Client: An aspartate on an exposed loop marks this site on bacterial methylmalonyl-CoA mutase.

The target is: MIRVLLAKPGIDGHDVGVKIVARALRDAGMEVIYTGLRTTIPDVARAAVQEDVDVVGVSNLSAQHVRLMKELKERLDAAGARDILMIAGGSLLPEDIEELGRMGIDGCFPPGTDTADIVSFIEERVAGSRGAQRVEA

The starting 87-residue minibinder is: SPQAYFMAQIQRLRRHQGAVRGFLTRQRARGGRSTPEEDEATRRHLESAFRILAEQFRIASARGDAVNLGILQRFLRSFEQKRAEFN

In silico complex, binder last:
């Protein structure tokens, strides 16, 4: 079962979109942990490692993705969690998407992205990274 | 180097973490049932993980390394929860 942590860090109080994504992921058979509003990046990183998640997603409508994802990636790398898939959603500018890609962020999902595309992306990437290790006993 | 050794041990913890989670997921799907072979393998993963944690906590504590202690505490809590679910 794929486990996903979704977060809305900072002062962003808009969580309808992230709850819609969470429902779509759950309907696809994933376990979803939503941290709630205004979770700090240190807390997101702690939860991702402690809960042993496959994916961490950051949703932001205040266009702060590059700064937020940079700090998150640094903290996950320091905790030995480079294998956690990192995705970003919300108010993404084209230049932010390019910068996030250069930083090694695995997926960016701007407004209007079909939730089925997010589901498929996660399934394909997590299955690819775990394929050789998933032999059923 | 000391930090490289720490990171190598963290990668071992990550592998044990994933293996135990895989067992618990399969066990839940089977109504709580497991084989003796699965139980033994999972117990070995937990034992190895706690052994690594004990060593790394001792090293980080002796060095006063608050950053590494914080990382280790995240893993400790994860494995304590997994052990409780396993038992």

How do they meet?

Consultant: Binder helix 1 faces that aspartate, target Asp52, and helix 3 lies against target Val49 and Gln50. All structures and outcomes here are computed, not measured.

Client: On helix 3, Arg74 rests against target Val49 and Arg46, despite the latter's like charge. What does Arg74Tyr do?

Consultant: It is predicted to bind far more weakly. No reliable pose emerges, but a rigid ring may fit less well than arginine's flexible chain.

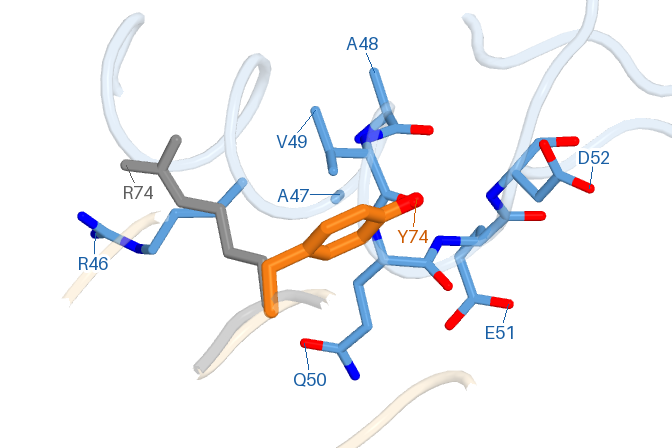
Arg74Tyr overlaid on the earlier pose near target Arg46 and Val49, with the old side chain gray, the new orange and the target blue. These views use one predicted model apiece and draw its polar contacts as dashes; the discussion ignores those that don't recur across predictions.

Client: On helix 1, Arg14 forms salt bridges with target Asp52 and Asp83 and touches Ala81 and Ile84. What about Arg14Val with Arg74Val?

Consultant: Predicted affinity is far lower, with no dependable placement. Valine lacks arginine's reach and charge, though either mutation could be responsible.

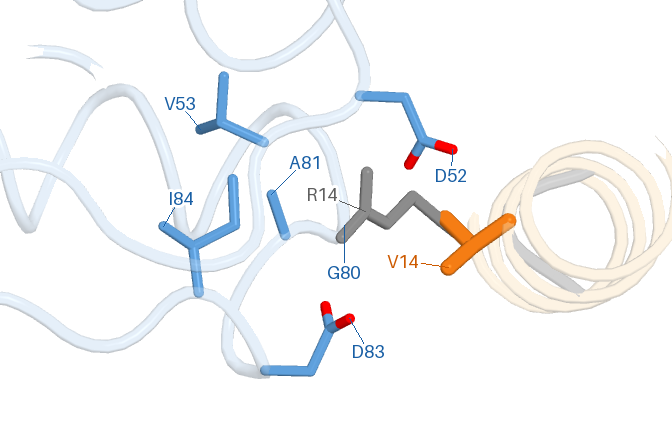
Arg14Val on the earlier pose, near target Asp52 and Asp83.

Client: And Arg14His alone, beside those aspartates?

Consultant: It is predicted to bind far worse. The pose is uncertain; histidine, short and mostly neutral, probably cannot sustain the salt bridges.

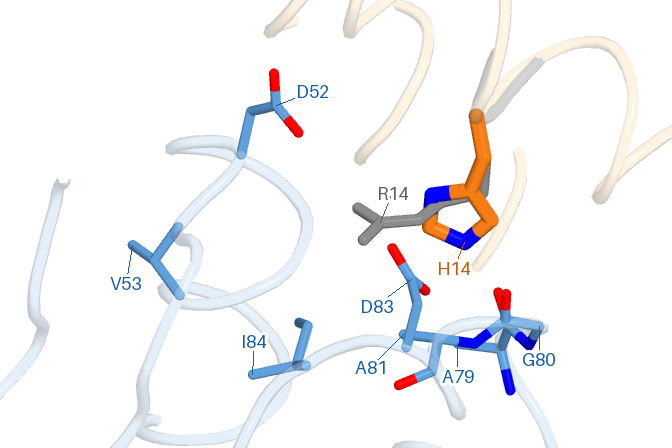
Arg14His on the earlier pose, near target Asp52 and Asp83.

Client: Helix 1's Arg21 pairs with target Asp54 and hydrogen-bonds to the Met1 and Asp52 backbones, while binder Arg30 has no steady partner. What of Arg21Met with Arg30Gln?

Consultant: The modelled interface deteriorates sharply, leaving no clear pose. Losing Arg21's polar contacts is the likelier cause, although this step doesn't isolate it.

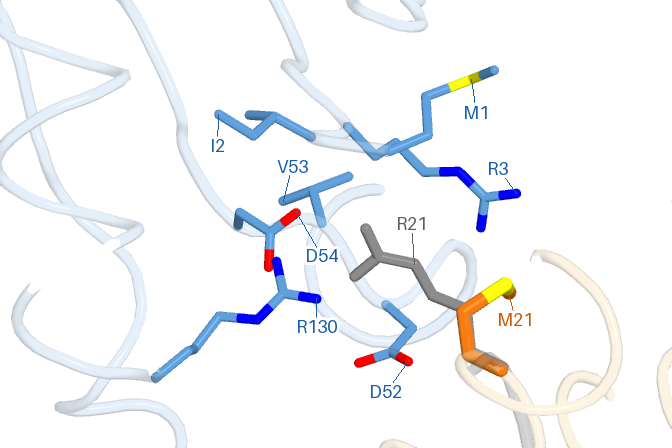
Arg21Met on the earlier pose, near target Met1, Asp52 and Asp54.

Client: Phe75, on helix 3, leans on target Val49. How does Phe75Tyr fare?

Consultant: It is predicted to bind more tightly and becomes the best design so far. Tyrosine keeps that contact and hydrogen-bonds to the target's Ala79 backbone. Its hydroxyl plausibly explains the gain, even though binder Arg14 loses target Asp52 and Ile84.

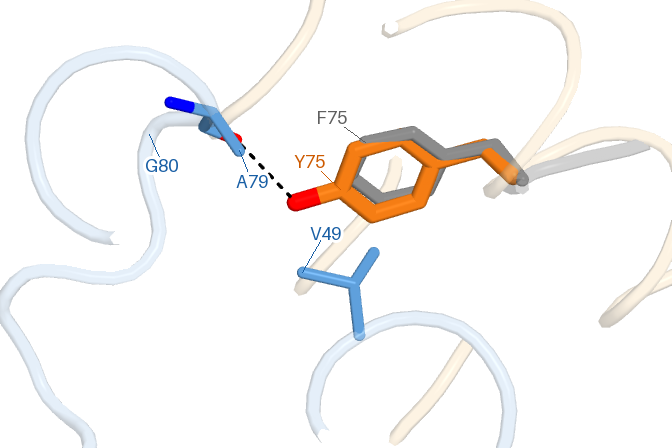
Phe75Tyr with target Val49, Ala79 and Gly80.

Client: Building on that, what about Ile71Met, where helix 3 touches target Ala79?

Consultant: It is expected to reduce affinity greatly. No convincing complex forms; perhaps branched isoleucine fills this spot better than long, flexible methionine.

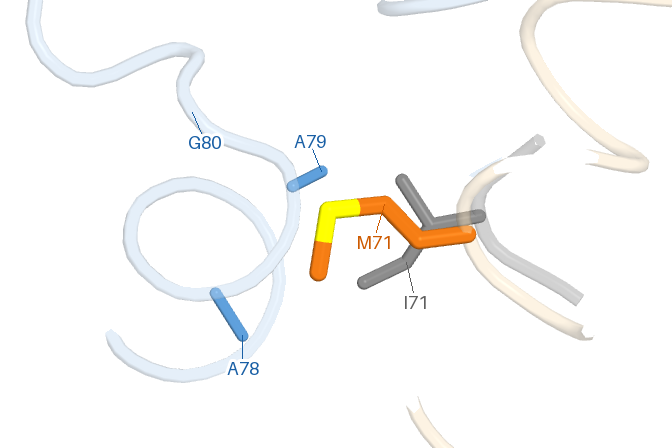
Ile71Met near target Ala78, Ala79 and Gly80.

Client: Binder Arg14 now meets target Ala81 and Asp83, and binder Arg21 bridges to Asp52 and Asp54. What happens with Arg14Tyr and Arg21Ile?

Consultant: Predicted affinity is much lower, and the binder's position is unresolved. Removing both charges presumably leaves the acidic loops without partners.

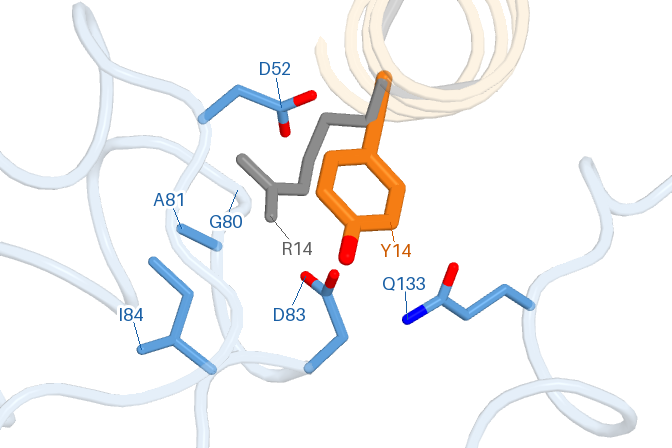
Arg14Tyr on the earlier pose, near target Ala81 and Asp83.

Client: How does Arg14His, at those same Ala81 and Asp83 contacts, behave with binder Tyr75 present?

Consultant: It is again predicted to bind far worse, without a trustworthy pose. The tyrosine apparently cannot compensate.

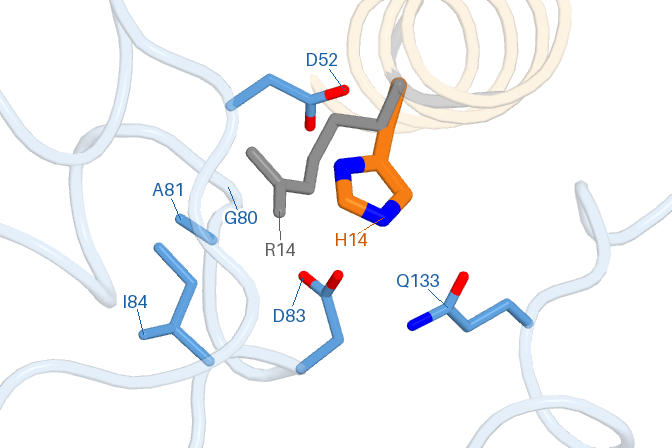
Arg14His on the earlier pose, near target Ala81 and Asp83.

Client: On helix 1, Ile10 touches target Gly80 and Gly18 grazes target Asp52. What about Ile10Leu with Gly18Lys?

Consultant: The modelled interface improves, and both are carried forward. Leu10 covers target Ala79 and Gly80, while Lys18 forms a salt bridge with target Asp83. Binder Arg14 regains Asp52 and bonds to the target's Val53 backbone; binder Met7 gains contact with Ala78, though binder Gln11 loses its Gly80 hydrogen bond. Packing and charge may both contribute.

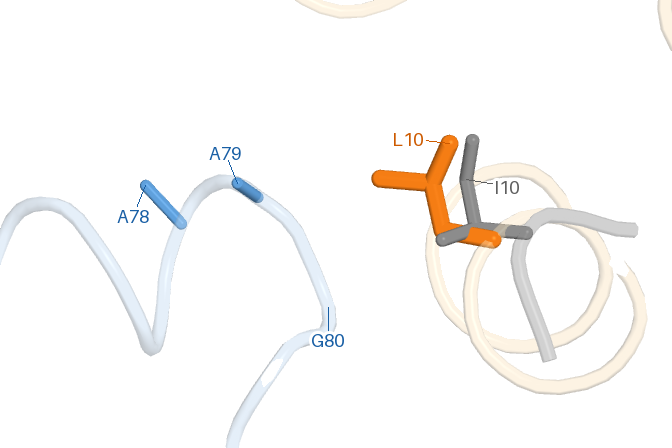
Ile10Leu with target Ala78, Ala79 and Gly80.

Client: Binder Arg14 now engages target Asp52, Val53, Ala81, Asp83 and Ile84. What does Arg14Lys do?

Consultant: It is predicted to bind far more weakly. Lysine retains only the Asp83 salt bridge, suggesting that charge is insufficient without arginine's broad guanidinium group, which donates hydrogen bonds in several directions.

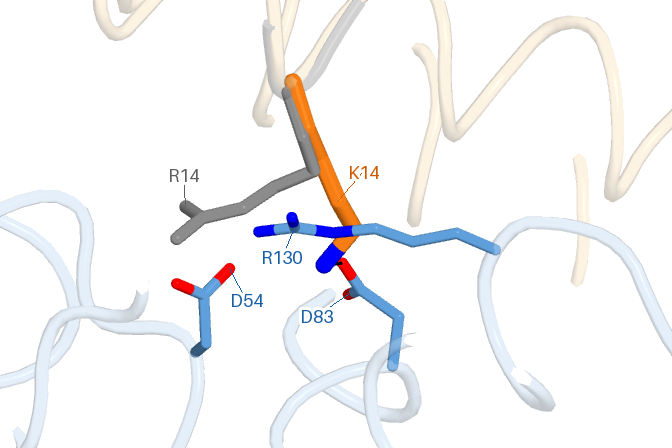
Arg14Lys near target Asp54 and Asp83, with the old binder overlaid on the new pose.

Client: And Leu10Ile, where leucine covers target Ala79 and Gly80?

Consultant: Predicted affinity is lower. Isoleucine only skims them, and binder Arg14 loses target Asp52, Val53 and Ile84, although binder Gln11 and Arg74 gain contacts. This step isolates a benefit of leucine, whose shape may seat helix 1 better.

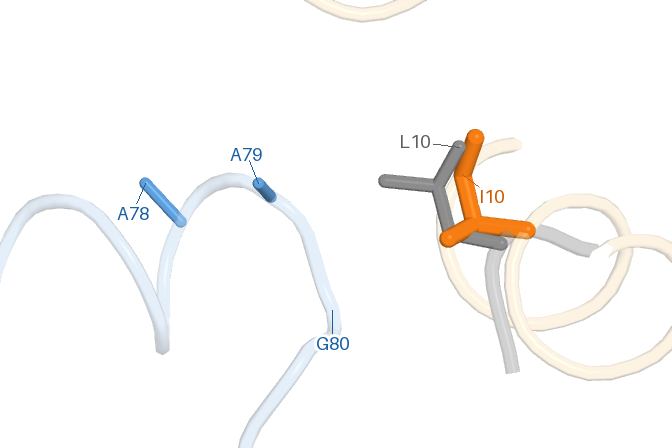
Leu10Ile with target Ala78, Ala79 and Gly80.

Client: What about Arg14Asn, where arginine spans target Asp52 and Asp83?

Consultant: It is expected to reduce affinity sharply. No pose is credible, and asparagine is probably too short, as well as uncharged.

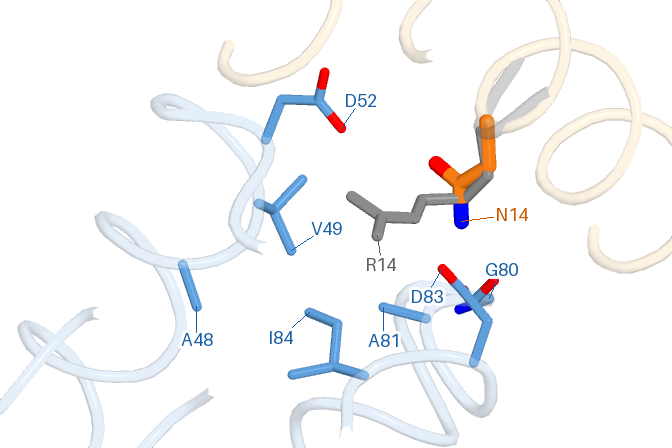
Arg14Asn on the earlier pose, near target Asp52 and Asp83.

Client: Early in helix 1, Met7 rests on target Ala78, and Gln11 brushes target Gly80 and Arg82. How do Met7Tyr and Gln11Thr fare together?

Consultant: The pair is predicted to bind worse. Tyr7 still meets Ala78, while Thr11 has no lasting contact. These small differences don't explain the result.

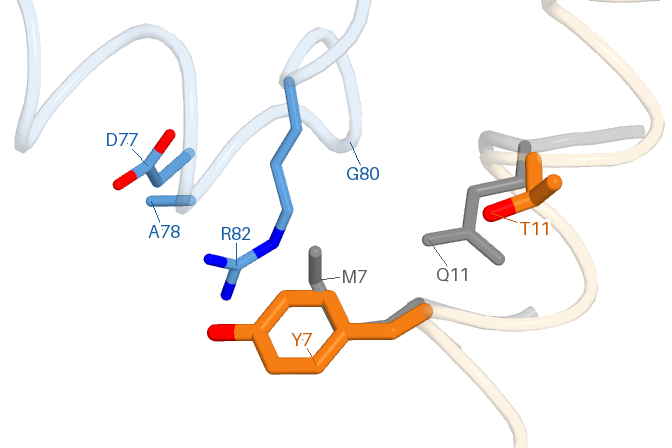
Met7Tyr and Gln11Thr near target Ala78, Gly80 and Arg82.

Client: Gly70, on helix 3, makes no regular contact with the target. What does Gly70Asp do?

Consultant: It is expected to enhance affinity and joins the best design so far. Asp70 settles against target Arg46 in a salt bridge, possibly also easing that residue's repulsion of binder Arg74.

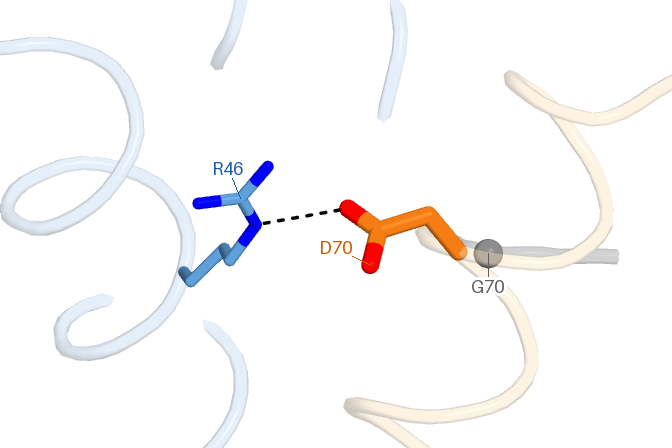
Gly70Asp with target Arg46.

Client: Binder Lys18 pairs with target Asp83, and binder Tyr75 links target Val49 and Ala79. What about Lys18Arg with Tyr75Val?

Consultant: The modelled interface deteriorates greatly. Arg18 hardly reaches Asp83, while Val75 just grazes Val49 and loses the Ala79 bond. Binder Gln17 also loses its Val49 hydrogen bond, and binder Arg21 its Asp52 salt bridge. The missing ring may loosen the fit, but the two effects can't be separated.

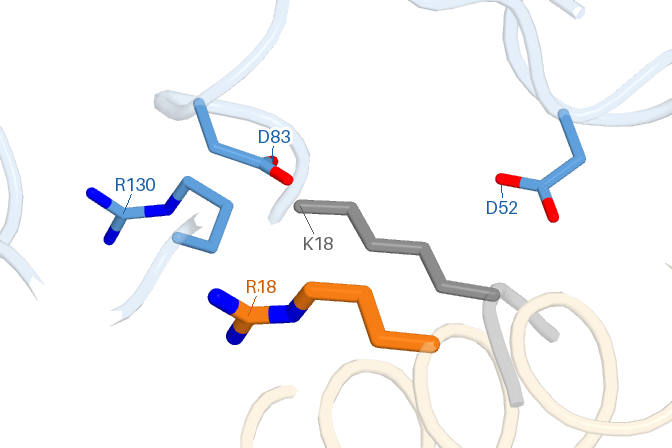
Lys18Arg near target Asp52, Asp83 and Arg130.

Client: And Leu10Tyr with Arg14Lys, where leucine lies over target Ala79 and Gly80 and arginine joins target Asp52 and Asp83?

Consultant: Predicted affinity is far lower, with no settled pose. Given its earlier result, Arg14Lys could suffice, so tyrosine's effect is unknown.

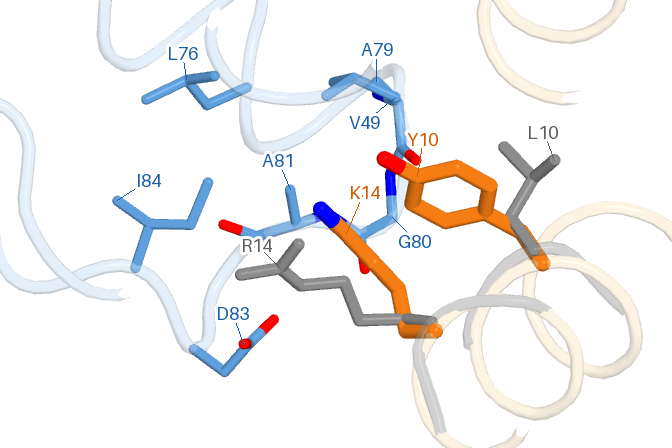
Leu10Tyr and Arg14Lys on the earlier pose, near target Ala79, Gly80 and Asp83.

Client: Gln17, on helix 1, hydrogen-bonds to the target's Val49 backbone and touches Asp52. What happens with Gln17Tyr?

Consultant: It is predicted to bind much more weakly. The arrangement is uncertain, but the bulky ring probably cannot reproduce the slender amide's bond.

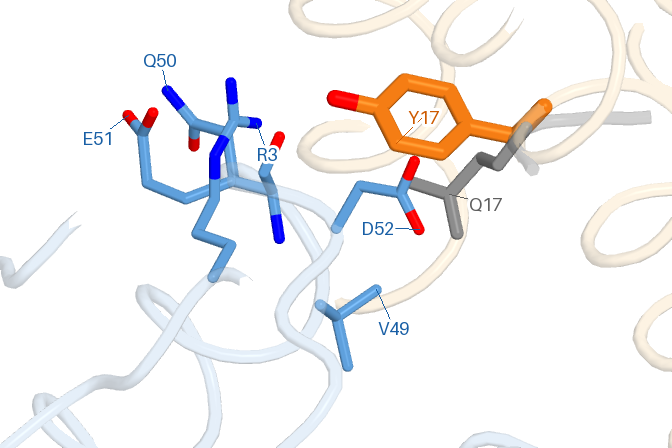
Gln17Tyr on the earlier pose, near target Val49 and Asp52.

Client: What about Met7Gln, where methionine sits against target Ala78?

Consultant: Predicted affinity is about the same, so methionine stays. Gln7 hydrogen-bonds to the target backbone at Ala78, and binder Gln11 at Gly80, perhaps balancing the lost packing.

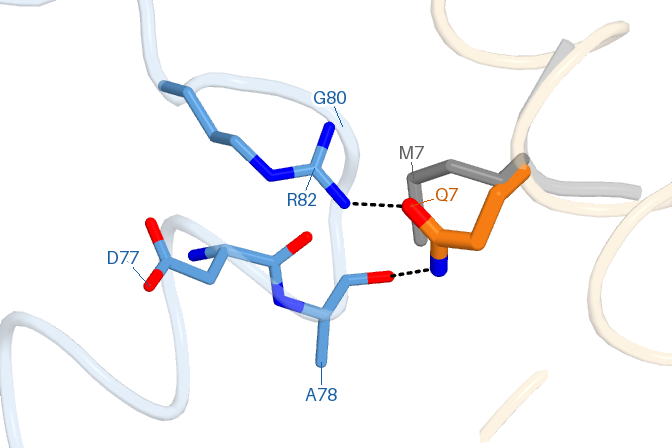
Met7Gln near target Ala78 and Gly80.

Client: Which design is best overall?

Consultant: The one carrying Ile10Leu, Gly18Lys, Gly70Asp and Phe75Tyr. Its interface is confidently modelled, and it is predicted to bind far more tightly than the start.

Its sequence is: SPQAYFMAQLQRLRRHQKAVRGFLTRQRARGGRSTPEEDEATRRHLESAFRILAEQFRIASARGDAVNLDILQRYLRSFEQKRAEFN

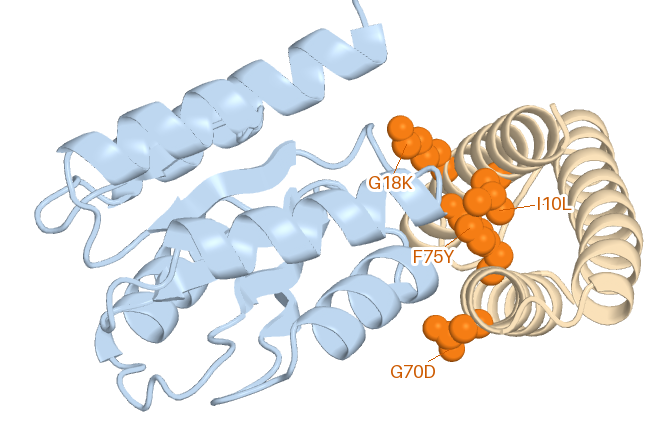
The final complex, with the target pale blue, the binder pale orange and the changed side chains as orange spheres.

Client: So what does this target want from a binder?

Consultant: The predictions favor positive side chains on helix 1, facing target Asp52, Asp54 and Asp83. Binder Arg14 has the clearest support, since even lysine cannot replace it; the evidence for Lys18 and Arg21 comes only from paired mutations. That helix also favors leucine at 10, against target Ala79 and Gly80, and glutamine at 17, bonding to the target backbone. Position 7 accepts methionine or glutamine.

On helix 3, they favor aspartate at 70 opposite target Arg46, branched isoleucine at 71, arginine at 74, and tyrosine at 75 for both packing and hydrogen bonding. They argue against removing the interface arginines at 14 and 21, placing tyrosine at 17 or 74 or methionine at 71, and, less certainly, shrinking position 75.